Q: How can a small helical protein grip a surface that mixes aromatic rings, exposed loop backbone and charges of both signs? That is the problem posed by this site on a bacterial Fe-S oxidoreductase.

The target sequence: MNSGRKFYQDGLRFQCQGDGKCCVTRGRYGYVYLSFNDRRRLAAHFGISTVQFTERYAVKEDGLYLLRYEDKDCPFLAQGRCAVYEARPWQCRTWPFWPENMNKRVWEHEVLAYCPGAGKGRLYTAEEIEDILKKKKDVGS

The starting minibinder, 84 residues long: MPPHIRRAFRHLARFANRNSGYDTSKTEDLFVLHRMFVQQANENPELDLSRLDDLREFMRRFGRDFGGFTAEQVEQFMREFRRQ

Folding the sequences together gives this model.
């Protein structure tokens, strides 16, 4: 890819404000992908086995594990916050640094408008952002 | 994902495996395709993917992104989907 100058080459600021907005489903369908490591971490948080967590809190769809939703919003949204914050899945840990957000228009008009922590806090360098974007998770195991 | 959306995605995964560079037996490729599919379905709520005309339109708009599908391939996708 011609990688000319990225809009984030000078870095982007982010600090989670504990606002629970990542737990609110903005589209028609909520999807949180759960890698094996995500399921193991959450299981430890609840003091149960990974198998027990997966059976209770996940569904397997088309070779991928997804968080089980009973409602439109994430089941771990409690009183405006993530009830499992310290055990968050990789998807939630890496917000807002997702590939689909690494477009200047999307960042300025959707990310900054939605997330109170975007644009605040420490500077994530372009190198740090690229490292986050390159990491892959095995969501099917 | 609602059953009709899952059915459409399963067909897309098989179709992409045959007609593009995706190998949907690999979890990484399946994840990428699923994420793109869900993103477009969420961003285009006016398209009711339980309706064949809306699914055709969805594939016309986004088939290039999913696997470089031509208009002819979109029609083949729809013909195969109807037979199920």
């Amino acid at each position: 890819m011609n990688s000319g100058r990225k809009f984030y080459q000078d870095g982007l600021r982010f600090q989670c404000q504990g606002d629970g907005k990542c737990c609110v489903t903005r589209g028609r369908y909520g999807y949180v992908y759960l890698s094996f490591n995500d399921r193991r971490r959450l299981a430890a948080h609840f003091g149960i086995s990974t198998v027990q967590f997966t059976e209770r809190y996940a569904v397997k769809e088309d070779g991928l594990y997804l968080l089980r939703y009973e409602d439109k919003d994430c089941p771990f949204l409690a009183q405006g916050r993530c009830a499992v914050y310290e055990a968050r899945p990789w998807q939630c840990r890496t917000w807002p640094f997702w590939p689909e957000n690494m477009n200047k228009r999307v960042w300025e008009h959707e990310v900054l408008a939605y997330c109170p922590g975007a644009g605040k806090g420490r500077l994530y360098t372009a190198e740090e952002i690229e490292d986050i974007l390159k990491k892959k998770k095995d969501v099917g195991s | 994902m609602p059953p009709h959306i899952r059915r459409a995605f399963r067909h897309l995964a098989r179709f992409a495996n045959r007609n593009s560079g995706y190998d949907t037996s690999k979890t990484e490729d399946l994840f990428v395709l699923h994420r793109m599919f869900v993103q477009q379905a969420n961003e285009n709520p006016e398209l009711d993917l339980s309706r064949l005309d809306d699914l055709r339109e969805f594939m016309r708009r986004f088939g290039r992104d999913f696997g470089g599908f031509t208009a002819e391939q979109v029609e083949q996708f729809m013909r195969e989907f109807r037979r199920q």

A: It has to cover the rings while giving polar groups a substitute for the water they lose. None of these binders has been made or assayed, so all structures and outcomes are predictions.

Q: What happens with glutamate in place of Pro45, in a binder loop?

A: It is predicted to be tolerated. Proline only grazes target Arg28, while glutamate lies against Gly27 and Arg28 and hydrogen-bonds to the latter. Binder Phe9 and Arg10 lose their packing against target Asp62, perhaps cancelling the gain. The starting design remains the current lead.

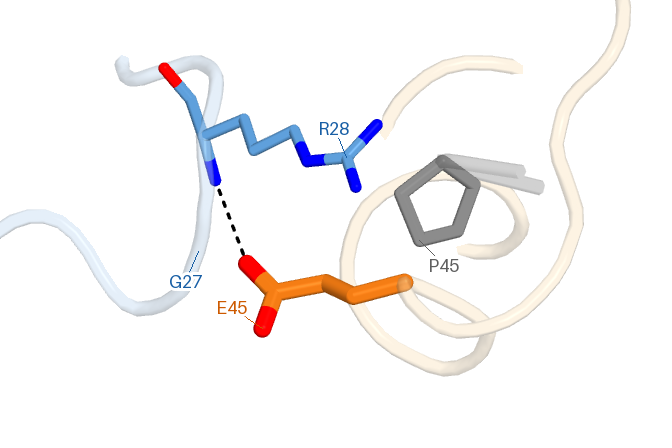
Glutamate in place of Pro45 near target Gly27 and Arg28, with the old side chain gray, the new one orange and the target blue. These views use one predicted model apiece and draw its polar contacts as dashes; only those that persist from model to model count as bonds in the text.

Q: And methionine in place of Phe31, in the binder's second helix?

A: This variant scores above the start and becomes the current lead. Phenylalanine touches target Tyr33 and Val139; methionine keeps only Tyr33. However, binder Arg35 gains a backbone hydrogen bond to Tyr33 and packing against target Glu100, so the flexible side chain may let the helix settle better.

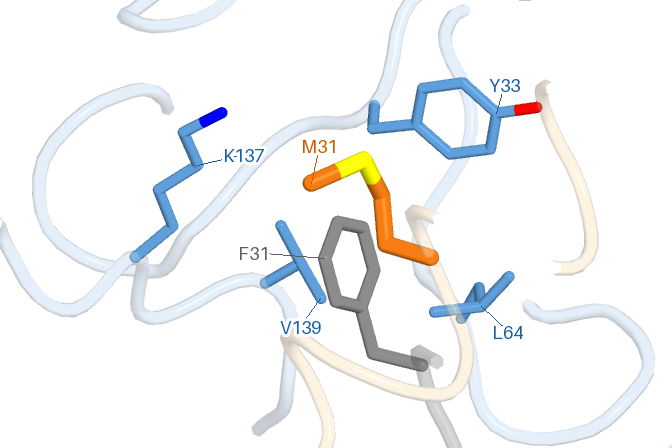
Methionine in place of Phe31, with target Tyr33, Leu64 and Val139.

Q: What about glutamine in place of Val38 with aspartate in place of Ala41, on the same helix?

A: The pair is predicted to be damaging. Both positions keep their packing around target Tyr29. Glutamine adds a hydrogen bond to the target's Tyr31 backbone, while aspartate bonds to Tyr29 and forms a salt bridge with Arg28. Stripping water from these polar groups may cost more than the bonds repay, though neither mutation can be blamed alone.

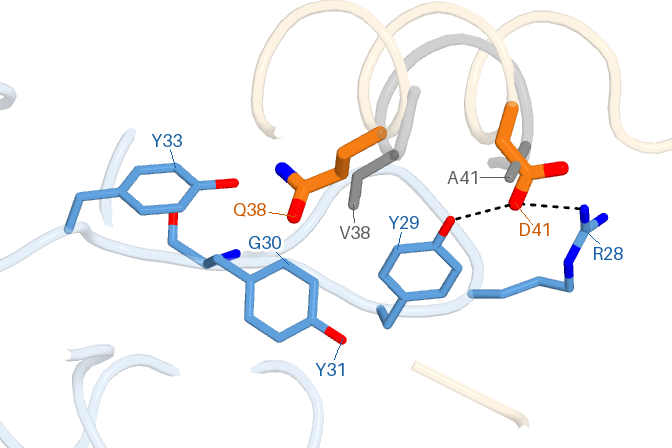
Glutamine in place of Val38 and aspartate in place of Ala41, with target Arg28, Tyr29 and Tyr31.

Q: How does leucine fare in place of Asn42, late in that helix?

A: It scores below the current lead. Asparagine hydrogen-bonds to the backbone of target Arg28 and Tyr29. Leucine is similar in size but has no amide and merely rests against Tyr29, probably leaving that backbone short of partners.

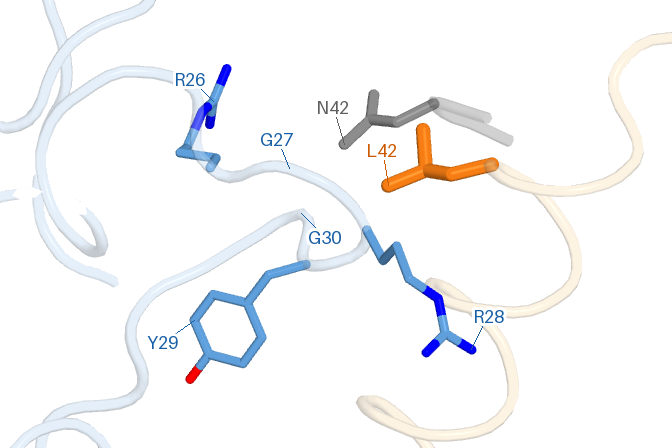
Leucine in place of Asn42, beside target Gly27, Arg28 and Tyr29.

Q: What of valine in place of Ile5 in the first helix, with arginine in place of Glu43 in the second?

A: Together they are predicted to be advantageous, and both carry forward. Either residue at position 5 only brushes target Tyr29. Position 43 goes from a like-charge encounter with target Glu110 to a salt bridge with it. That is the likelier cause, although this variant does not separate the two.

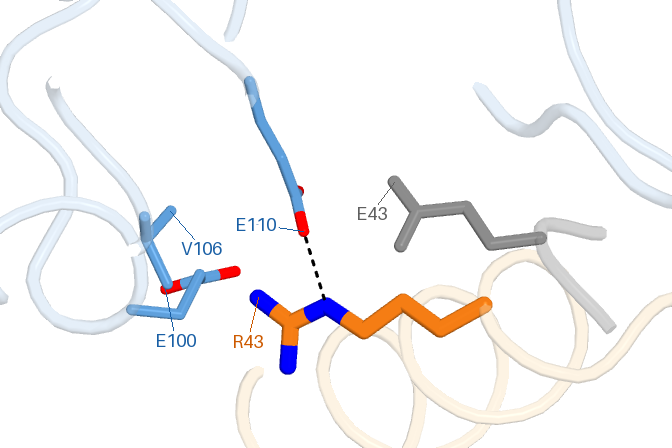
Arginine in place of Glu43, with target Glu100, Val106 and Glu110.

Q: And methionine in place of Arg35, midway along the second helix?

A: It scores level with the current lead, which keeps arginine. The salt bridge to target Glu100 disappears, but packing against Tyr33 and Trp98 survives, as does the backbone hydrogen bond to Tyr33. Arginine's long stem may matter more here than its charge.

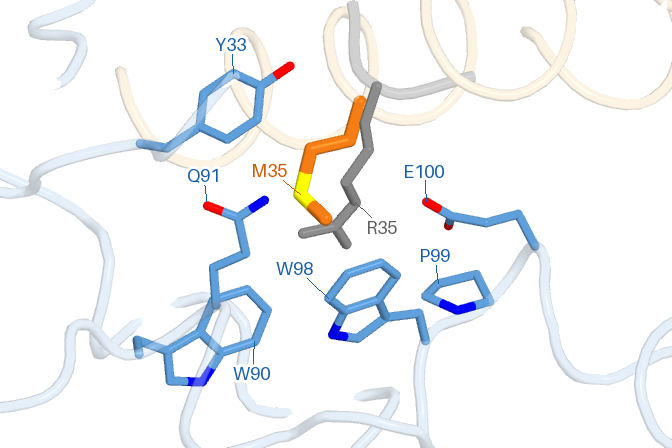
Methionine in place of Arg35, among target Tyr33, Trp98 and Glu100.

Q: Suppose that helix has isoleucine in place of Thr27 and phenylalanine in place of Met31?

A: That is predicted to destabilize the complex severely. Isoleucine meets target Leu64 and Gly140, where threonine makes little contact, and phenylalanine reaches beyond Tyr33 to Lys137 and Val139. Yet binder Leu30 loses target Gly63 and Leu64, and binder Val38 loses Tyr29. The combined bulk may lever the helix out of position.

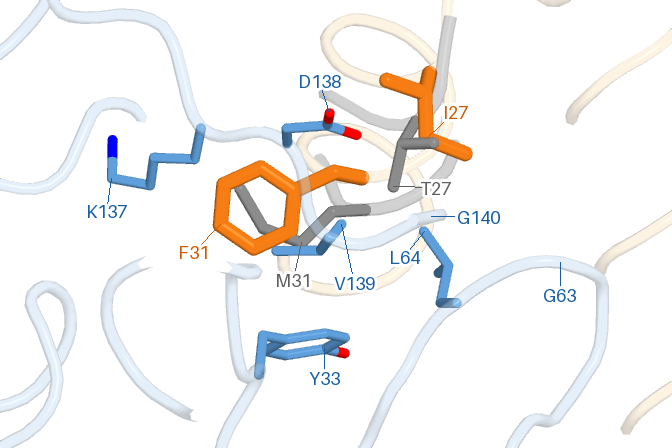
Isoleucine in place of Thr27 and phenylalanine in place of Met31, with target Tyr33, Leu64 and Val139.

Q: What does methionine do in place of Val5, in the first helix?

A: The mutation is predicted to be neutral, so valine stays. Methionine lies against target Tyr29, which valine hardly reaches, but binder Met1 and Ala41 lose that ring. One contact seems simply to replace others.

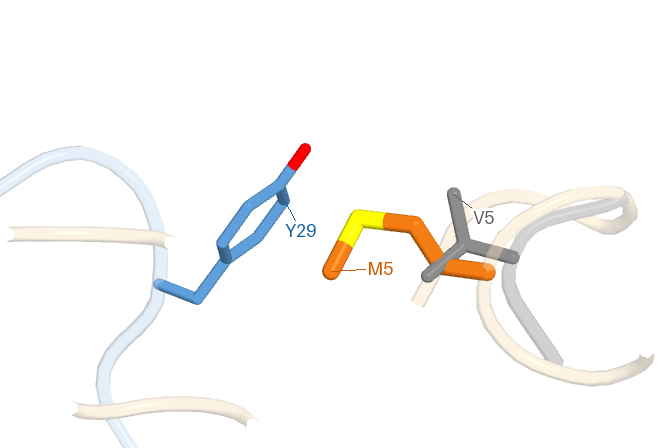
Methionine in place of Val5, beside target Tyr29.

Q: And valine in place of Met1, at the binder's amino terminus?

A: This one is predicted to be damaging. Methionine spans target Tyr29 and Tyr31, and its backbone hydrogen-bonds to Tyr31. Valine retains only the Tyr31 packing, suggesting that it is too short to cover both rings.

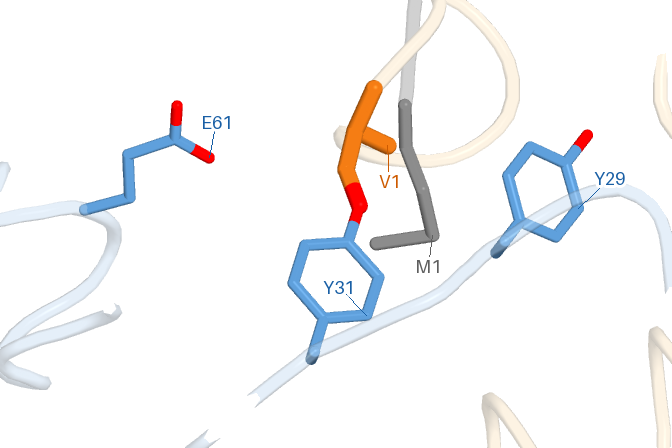
Valine in place of Met1, with target Tyr29, Tyr31 and Glu61.

Q: How about glycine in place of Ala41, in the second helix?

A: Glycine scores below alanine. The packing against target Tyr29 and the backbone hydrogen bond to Arg28 both vanish, and binder Asn44, Leu47 and Leu49 also let go of Arg28. Glycine's flexibility may loosen the helix end and the following loop.

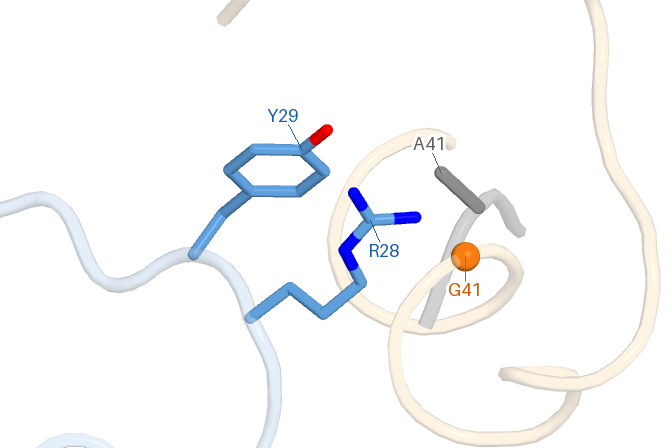
Glycine in place of Ala41, near target Arg28 and Tyr29.

Q: What comes of serine in place of Leu30 with glutamate in place of Arg43, both on that helix?

A: They are predicted to destabilize the complex. Leucine covers target Gly63 and Leu64, whereas serine scarcely reaches Leu64. Glutamate finds a salt bridge with target Arg105 but puts like charge beside Glu110, arginine's partner. Lost packing and repulsion could both contribute.

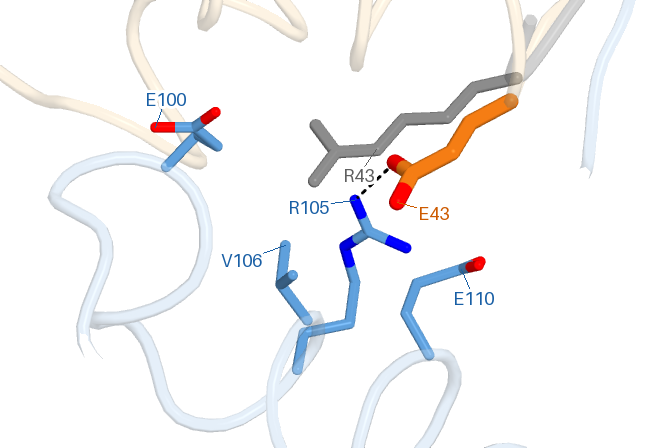
Glutamate in place of Arg43, with target Arg105 and Glu110.

Q: And tyrosine in place of Glu28, early in the second helix?

A: Tyrosine is predicted to stabilize the complex, and this variant becomes the current lead. Glutamate has no steady partner in the preceding lead. Tyrosine lies against target Lys136 and Val139 and hydrogen-bonds to the Leu133 backbone, so a ring with a polar tip appears to suit this patch.

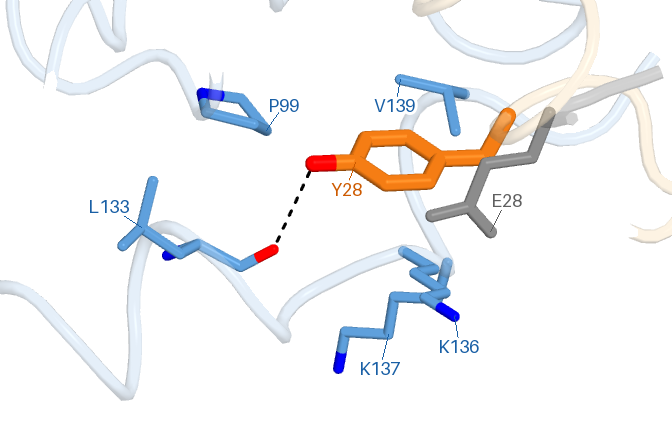
Tyrosine in place of Glu28, with target Leu133, Lys136 and Val139.

Q: What about leucine in place of Val38, further along?

A: It scores below the current lead. Both residues contact target Tyr29 and Tyr31, but with leucine, binder Met1 loses its packing and hydrogen bond to Tyr31. The larger side chain may crowd its neighbour, which would also fit the earlier variant containing glutamine here.

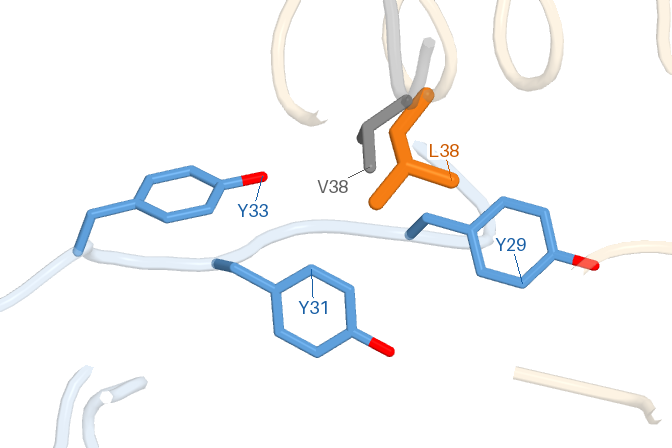
Leucine in place of Val38, among target Tyr29, Tyr31 and Tyr33.

Q: How does that helix take alanine in place of Leu30 plus arginine in place of Gln39?

A: The combination is predicted to be very damaging. Arginine turns glutamine's glancing contacts into a hydrogen bond with target Asn101 and a salt bridge with Glu110, while alanine gives up most of leucine's contact with Gly63 and Leu64. Both variants that shrink Leu30 fare poorly, which points to that packing, though neither isolates it.

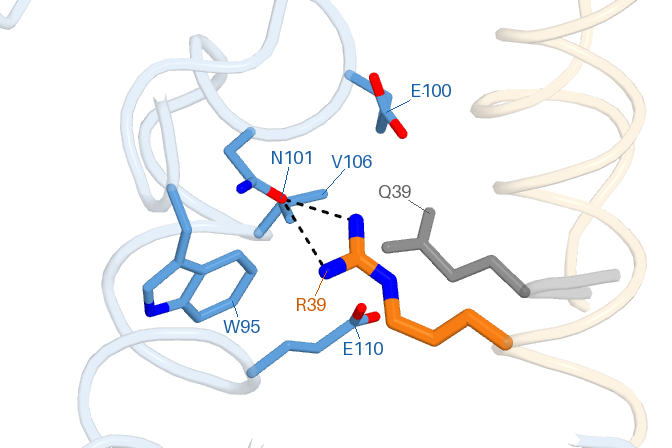
Arginine in place of Gln39, with target Glu100, Asn101 and Glu110.

Q: And serine in place of Arg10 in the first helix, with isoleucine in place of Asn42 in the second?

A: This variant scores far below the current lead. Serine forfeits the salt bridge to target Asp62, and isoleucine touches Arg28 and Tyr29 without asparagine's hydrogen bonds. Binder Met1 also comes away from both its tyrosines. Each mutation's share is unclear.

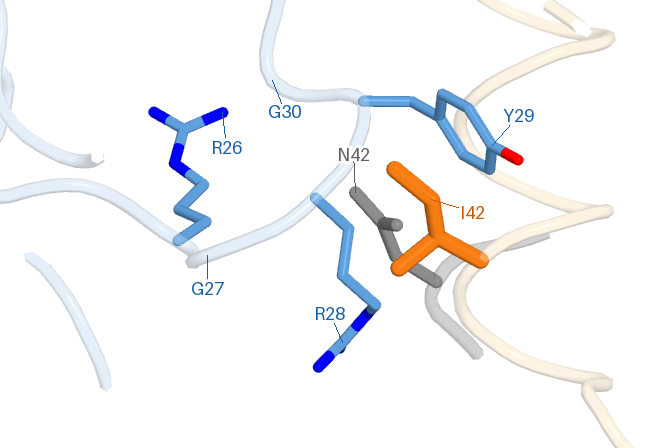
Isoleucine in place of Asn42, beside target Gly27, Arg28 and Tyr29.

Q: What happens with glutamate in place of Arg6, in the first helix?

A: The reversal is predicted to be damaging. Arginine forms salt bridges with target Glu61 and Asp62. Glutamate sets a negative charge beside both, presumably turning attraction into repulsion.

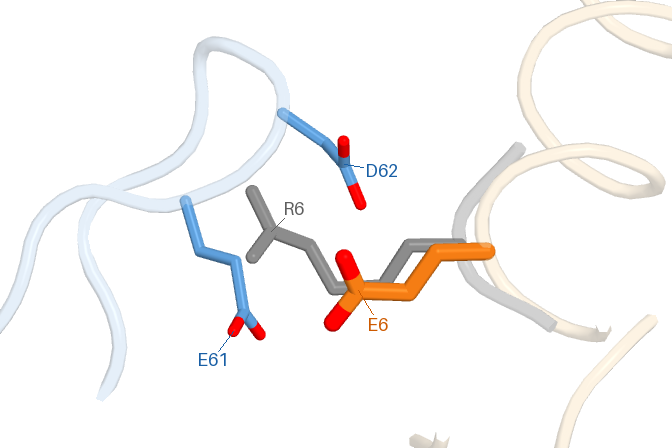
Glutamate in place of Arg6, near target Glu61 and Asp62.

Q: What about aspartate in place of Asn42, with phenylalanine in place of Leu47 in the loop beyond it?

A: They are predicted to destabilize the complex greatly. Aspartate keeps the hydrogen bond to the target's Arg28 backbone and adds a salt bridge with that residue, but loses the bond to Tyr29. Phenylalanine loses leucine's backbone bond to Arg28, and binder Asn44 and Leu49 detach too. Either mutation could be responsible.

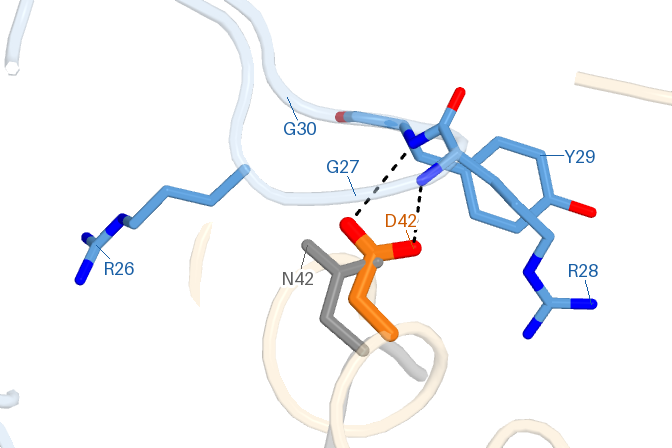
Aspartate in place of Asn42, with target Gly27, Arg28 and Tyr29.

Q: Which design ranks highest overall?

A: The one carrying Val5, Tyr28, Met31 and Arg43. It scores far above the start, and its interface is predicted with confidence.

Its sequence: MPPHVRRAFRHLARFANRNSGYDTSKTYDLMVLHRMFVQQANRNPELDLSRLDDLREFMRRFGRDFGGFTAEQVEQFMREFRRQ

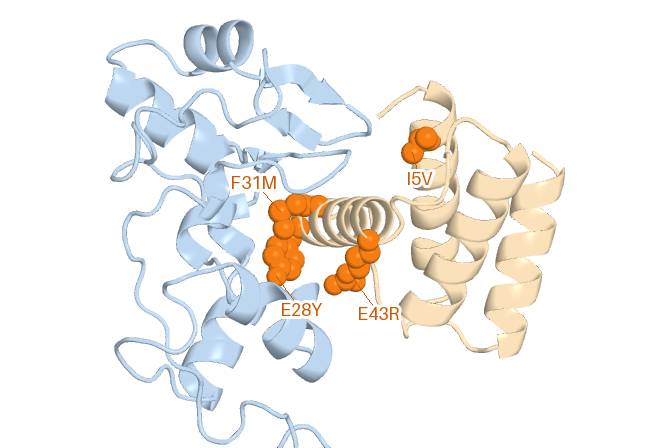
The whole final complex, with the target pale blue, the binder pale orange and side chains that differ from the start as orange spheres.

Q: So what does this target want from a binder?

A: The predictions favor a second helix with closely fitted side chains: tyrosine at 28 against target Lys136 and Val139, methionine at 31 on Tyr33, and compact Val38 and Ala41 by Tyr29. Leucine at 30 probably matters too, while position 35 accepts arginine or methionine. Binder Met1 should span target Tyr29 and Tyr31, and Asn42 should supply an amide to the target's Arg28 and Tyr29 backbone. Positive charge is favored at binder position 6, facing target Glu61 and Asp62, probably at 43, facing Glu110, and possibly at 10.

They disfavor acids beside those acidic patches, extra bulk at 31 or 38, glycine at 41 and replacements for Asn42. New contacts seldom help in these models when neighbouring residues lose theirs.